The starting design is a 123-residue nanobody (VHH) that sits across a largely helical surface of its target, a STAS/SEC14 domain-containing protein from Nostocales. Every structure and outcome here is computed, and none is measured.

Target sequence: MYKVEAQVDTKQLLQAVEQMPQPDFETFVIQVLKLRAQRQVQSLSLSESELILKIKQSIPDDIQQQFNELIEKQRSMALTDAEHARLIQLTDQIEDLDAKRIEYLAQLAQLKQKSLVEVMQDLSIHPPACV

Starting binder: QVQLQESGGGLVQAGGSLRLSCTASGRTLGIRATGWFRQAPGKDREFVAAIFRAISYTDNAGSVKGRFTISRDNAKNTVYLQMNSLKPEDTAVYYCAAIYDPFSINDDDLVYWGQGTQVTVSS

The predicted pose of the binder on its target:
Amino acid sequence: MYKVEAQVDTKQLLQAVEQMPQPDFETFVIQVLKLRAQRQVQSLSLSESELILKIKQSIPDDIQQQFNELIEKQRSMALTDAEHARLIQLTDQIEDLDAKRIEYLAQLAQLKQKSLVEVMQDLSIHPPACV
Amino acid sequence: QVQLQESGGGLVQAGGSLRLSCTASGRTLGIRATGWFRQAPGKDREFVAAIFRAISYTDNAGSVKGRFTISRDNAKNTVYLQMNSLKPEDTAVYYCAAIYDPFSINDDDLVYWGQGTQVTVSS
Repeated sequence: MYKVEAQVDTKQLLQAVEQMPQPDFETFVIQVLKLRAQRQVQSLSLSESELILKIKQSIPDDIQQQFNELIEKQRSMALTDAEHARLIQLTDQIEDLDAKRIEYLAQLAQLKQKSLVEVMQDLSIHPPACV
Repeated sequence: QVQLQESGGGLVQAGGSLRLSCTASGRTLGIRATGWFRQAPGKDREFVAAIFRAISYTDNAGSVKGRFTISRDNAKNTVYLQMNSLKPEDTAVYYCAAIYDPFSINDDDLVYWGQGTQVTVSS
């Protein structure tokens, strides 16, 4: 069996990526993020049940409820200055927690050999259904 | 409330390309994901693609995988759907959606829909 190793400098890779049309560049970024999630699964020996638990507990219910209440109020009326500041704080917190949940979902998707959306549907955690 | 303006629809021949845009304005605080959905005549609205705000993660429906690419320009508050290798079955009204709870267990009203833009792919 013959093996050939090629070394590509990170600088050379970046130059090639810089020449990509914008749609191809965005696709490349997503593929890199998927690879990162794959590496995390390999380095973290989490079972399917442990991943499901982490996915379901990624955002505390009280934080999610406060966020939803302020979003609903914002829909129909102006928020007070204090409520607006609180929504900014919750949005920042939730953005960090969303990133962690997406990484766990990607790990579960890899384990189950499914897409992220398929795994979300299996867990009843999905984008709003078509009306 | 948030306002979503779709643009970029139209008539195109099979094999062609279109780029849809969805620009958000107004009360955009708290949007956690933006998605594209489509509804063909006589069919239910179906998911096409979404991009999450947290890490710019995207996902696509299998029927459009490899042909459609979703991307975001945060400076313009705009999400794009690049549609390549279009087929007549891609003919539909395409809707942009601002999603405040992308991990909801329930179907609820934390989603804001745009007006839709028609895409027609001729054979």

Numbering is sequential along each chain, with no antibody scheme applied. In binder CDR1, R27 hydrogen-bonds to the backbone of target Q74 and M77, L29 nestles among target H84, L87, I88 and T91, and R32 forms a salt bridge with target D98. Binder F52 and Y57, in CDR2, cover target I102 and L116. In CDR3, Y100 rests on target I71, while F103 reaches a patch around target M120.

Each round makes substitutions in the reference, the best design so far.

Round 1. With Y100L+D109S, the predicted affinity of the binder for the target falls. Leucine still meets target I71, but serine lacks the backbone hydrogen bond that binder D109 makes to target R75. Either the smaller side chain at 100 or the missing bond could be responsible. The starting design remains the reference.

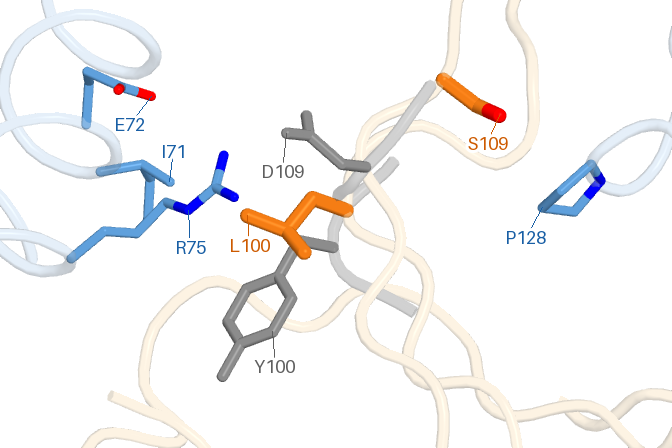
Y100L+D109S near target I71, R75 and P128, with old side chains gray, new ones orange and target residues blue. Only one of the repeated predictions is pictured each time, with dashes for its possible hydrogen bonds; the discussion ignores those that don't recur across predictions.

Round 2. The R53K+S56Y variant is modelled as a stronger binder than the reference. Arginine only grazes target E95, whereas lysine forms a salt bridge with it. Tyrosine replaces a serine that has no lasting contact and lies against target E26 and I30. Both the charge pair and the added surface plausibly help, although binder R45 leaves target C130 and binder Y112 loses its hydrogen bond to target R75. Both substitutions carry forward.

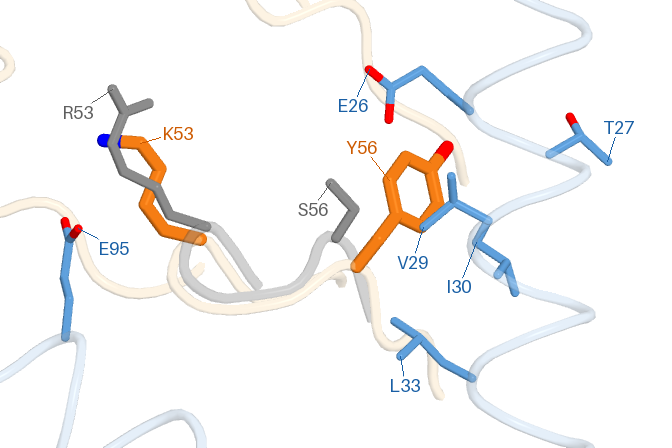
R53K+S56Y with target E26, I30 and E95.

Round 3. The computed affinity conferred by Y57F+D109Y trails that of the reference by a wide margin. Without its hydroxyl, the ring at 57 keeps target L116 but trades target I102 and A106 for M120. Tyrosine at 109 finds no stable partner, and the backbone bond to target R75 disappears. Binder R27 also loses its bond to target M77. Disruption at several sites may explain the size of the drop, and the pair is discarded.

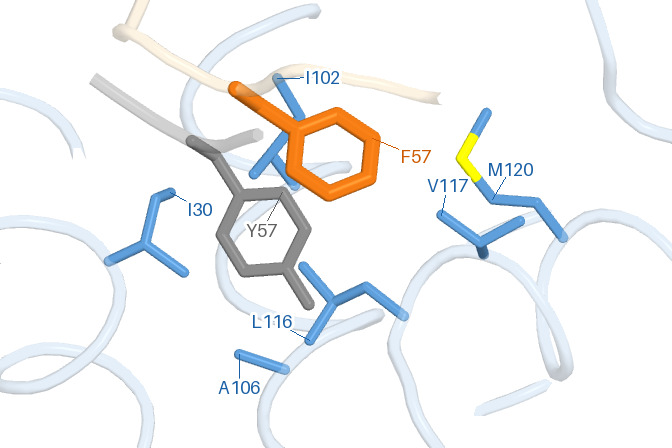
Y57F among target I102, A106, L116 and M120.

Round 4. Swapped into the reference, L29V+F103Y is predicted to impair binding. The shorter valine retains target L87 and I88 but gives up H84, T91 and a backbone bond to Q74, and nearby binder R27 loses both its hydrogen bonds. Tyrosine at 103 gains a hydrogen bond to target D98 while leaving target I102. The eroded CDR1 contacts are a plausible cause, though the two effects cannot be separated. The reference stands.

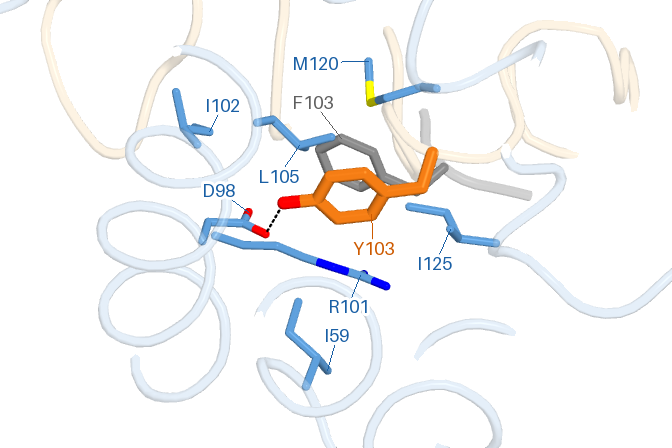
F103Y beside target D98, R101, I102 and M120.

Round 5. P102L+D109S has essentially no effect on modelled binding. Leucine settles against target M120, which proline only brushes. Serine keeps the backbone bond to target R75 and removes a negative charge near target E72. These apparent gains may be offset by binder F103 slipping off target I102 and L105. Neither substitution is kept.

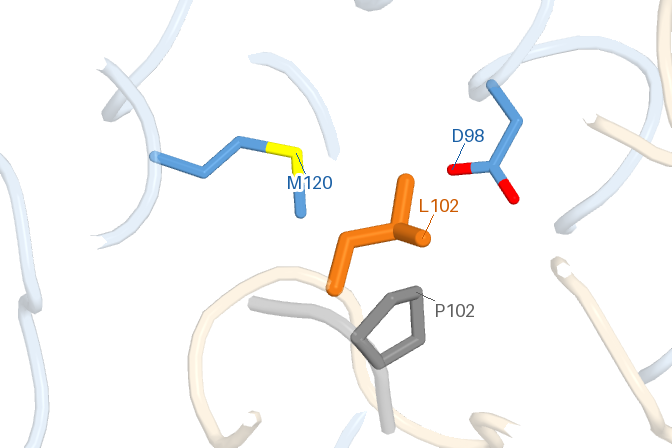
P102L with target D98 and M120.

Round 6. With I105S+D107K present, the binder's hold on the target is expected to stay about the same. Isoleucine lies against target S124 and H126, while serine just skims H126. Binder position 107 has no persistent contact with either charge. The isoleucine contacts therefore seem dispensable, and the reference is unchanged.

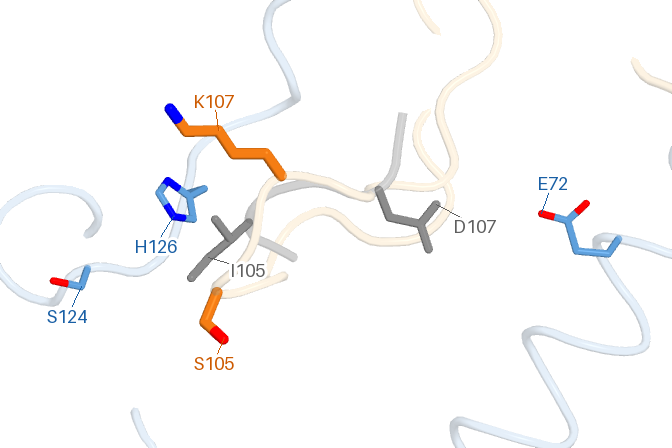
I105S+D107K with target E72, S124 and H126.

Round 7. With I105Q+D109K, predicted affinity stays roughly where it is. Glutamine preserves the contacts with target S124 and H126 and adds a hydrogen bond to the S124 backbone. Lysine removes the like-charge pairing with target E72, but it forms no salt bridge and loses the backbone bond to target R75. The effects may cancel or may each be small. The pair is set aside.

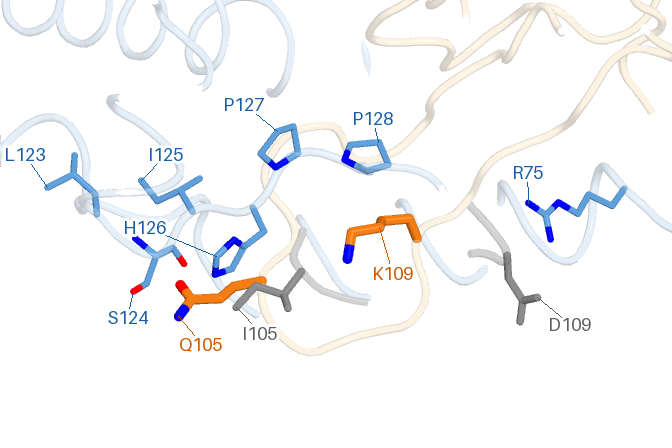
I105Q+D109K with target R75, S124 and H126.

Round 8. The Y56T+D101Y variant is computed to be a weaker binder than the reference. Threonine loses the tyrosine's contacts with target E26 and I30. At binder 101, tyrosine replaces an unengaged aspartate and meets target F67 and N68, and binder Y112 regains its bond to target R75. With gains as well as losses, the contacts do not clearly explain the decline. Neither change is retained.

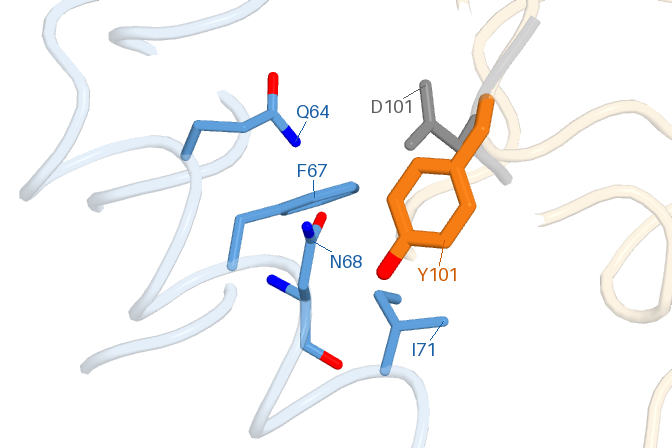
D101Y near target Q64, F67, N68 and I71.

Round 9. The predicted affinity conferred by R27I+L110W about equals that of the reference. Isoleucine still touches target Q74, but its side chain cannot donate arginine's hydrogen bonds to the target backbone. Tryptophan spreads over target N68, I71 and E72, which leucine hardly reaches. New packing may compensate for lost polar contacts. The reference stays.

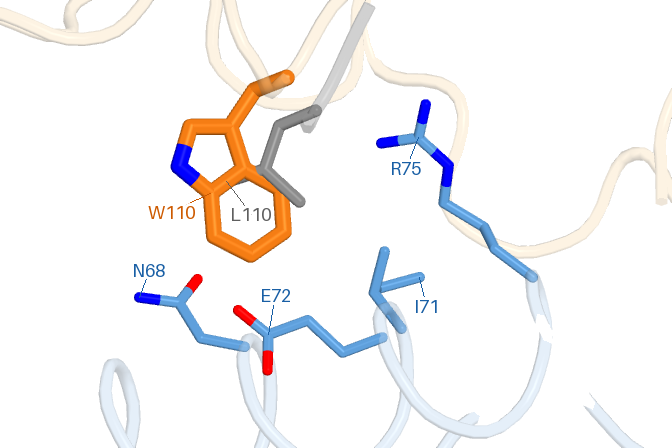
L110W alongside target N68, I71, E72 and R75.

Round 10. Swapped into the reference, Y56G+S104P boosts modelled binding. Glycine surrenders most of the contact with target E26 and I30. Proline presses against target M120 and S124, where serine only grazes H126, and the binder shifts its pose. Proline may stiffen CDR3 while glycine lets CDR2 adjust, but neither is tested alone. Evidently a large side chain at 56 is not required in this pose. The variant becomes the reference.

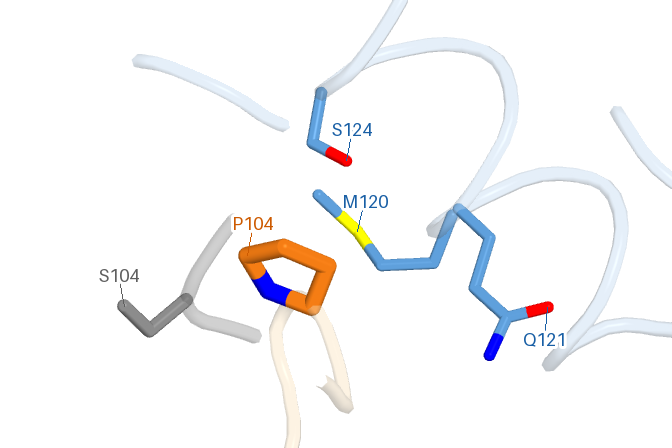
S104P near target M120, Q121 and S124, with the old binder laid onto the new pose.

Round 11. F52Y+D59E weakens predicted binding. Tyrosine keeps target I102 but loses L116 and V117. Glutamate, one methylene longer than aspartate, still touches those two target residues but no longer hydrogen-bonds to their backbone. The pose moves, and binder F47 leaves target V117. This suggests a closely fitted site that is sensitive to an added hydroxyl, a longer acid, or both. The pair is dropped.

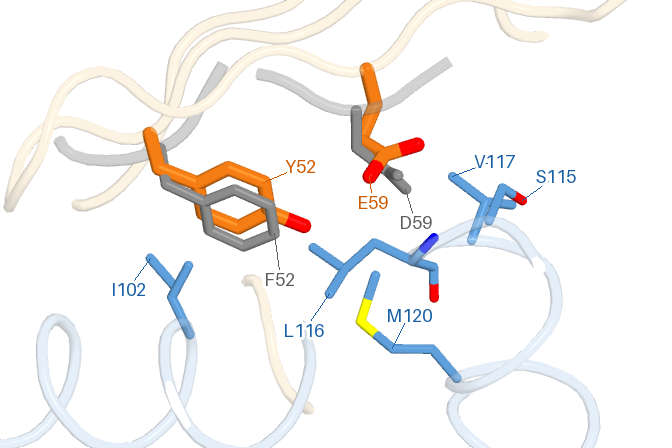
F52Y+D59E around target I102, S115, L116 and V117.

Round 12. Provided D101S+F103Y is present, the binder's hold on the target is expected to tighten. Binder 101 makes only glancing contact before and after, though it sheds a charge. The ring at 103 keeps target M120 and moves from target D98, R101, I102 and L105 to L123 and S124. Binder F47, F52 and P102 pick up target S115, M120 and Q64, respectively. F103Y also appears in the unfavorable round 4, so the partner substitution or the altered pose probably matters. Both substitutions enter the reference.

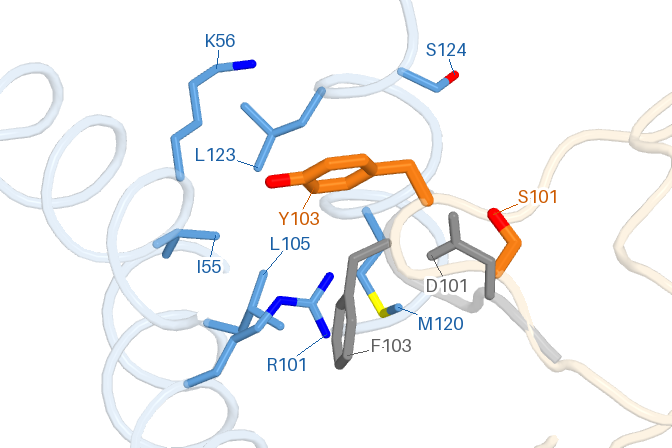
D101S+F103Y with target R101, M120, L123 and S124.

Round 13. With I55L+D109S, computed affinity remains about level. Leucine holds target A99 but loses I30. Serine keeps the backbone bond to target R75 and exchanges packing against it for a hydrogen bond to target E72. This looks like an even trade, and it is not adopted.

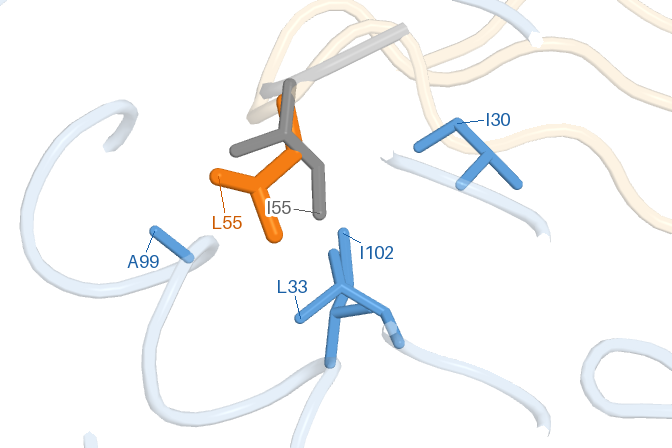
I55L among target I30, L33, A99 and I102.

Round 14. The R27Y+Y100F variant is scarcely different from the reference in predicted binding. Tyrosine at 27 replaces the bonds to the backbone of target Q74 and M77 with one to target H84, and lies against H84 and L87. Binder L29 meanwhile loses target H84. Phenylalanine at 100 keeps target F67 and I71, suggesting that the ring suffices there. The reference is retained.

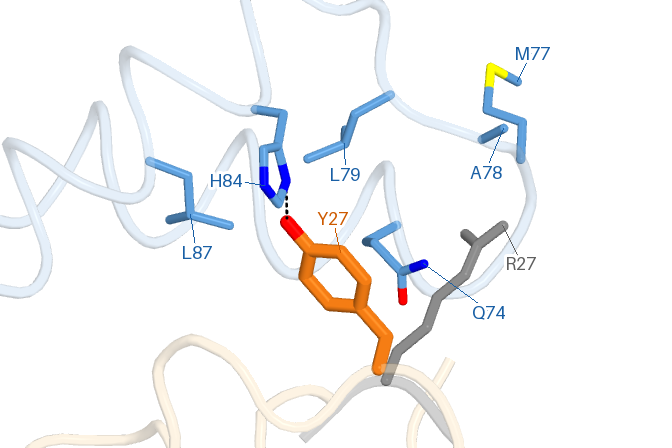
R27Y beside target Q74, M77, H84 and L87.

Round 15. The modelled affinity conferred by Y57R+D109N falls far behind that of the reference. Arginine keeps target I102 and L116 and gains A106, but leaves I30 and K34. Binder T58 loses its backbone bond to target K34, and binder R27 loses both hydrogen bonds. Asparagine preserves the backbone bond to target R75. Since other changes at 109 are tolerated and both large drops involve replacing Y57, losing that tyrosine is the likelier cause. A positive charge may also sit poorly on a mostly hydrophobic patch beside a lysine. The pair is rejected.

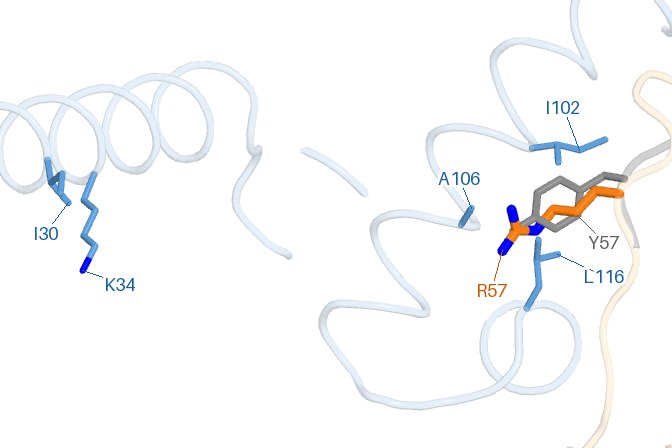
Y57R with target I30, K34, I102, A106 and L116.

The best design is the round 12 variant, R53K+Y56G+D101S+F103Y+S104P as the substitutions accumulate, with position 56 amounting to S56G relative to the start. It is predicted to bind far better than the starting design, and its interface is modelled with confidence.

Final binder: QVQLQESGGGLVQAGGSLRLSCTASGRTLGIRATGWFRQAPGKDREFVAAIFKAIGYTDNAGSVKGRFTISRDNAKNTVYLQMNSLKPEDTAVYYCAAIYSPYPINDDDLVYWGQGTQVTVSS

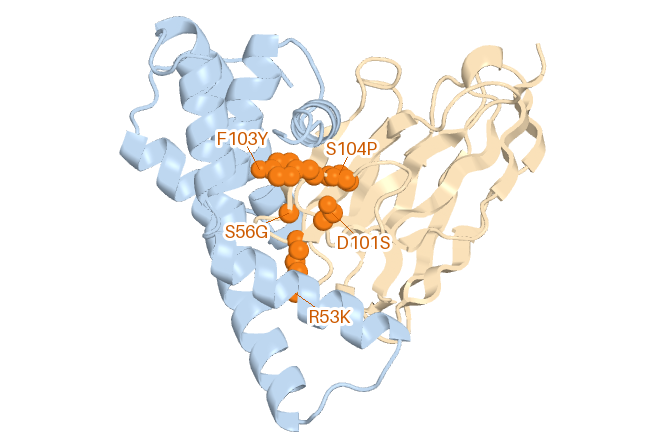
The whole final complex, with the target pale blue, the binder pale orange and side chains that differ from the start as orange spheres.

For this target, the predictions favor aromatic cover over target I102 and L116 from binder F52 and Y57, with the short acid D59 bonding to the backbone of target L116 and V117. They favor positive partners for target E95 and D98, supplied by binder K53 and R32, and a leucine at binder 29 for the patch around target L87 and I88. In CDR3, the preferred arrangement has an aromatic ring at 100 against target F67 and I71, and Y103 and P104 around target M120. Small residues at binder 56 and 101 accompany the gains, though their separate contributions are unknown.

Binder positions 27, 55, 102, 105, 107 and 110 appear tolerant of the substitutions tried, as does 109 of serine or lysine in most pairings, and extra contacts there bring no clear predicted benefit. The predictions argue most strongly against replacing binder Y57, and more tentatively against shortening L29, removing the ring at 100 or disturbing the F52 and D59 pair.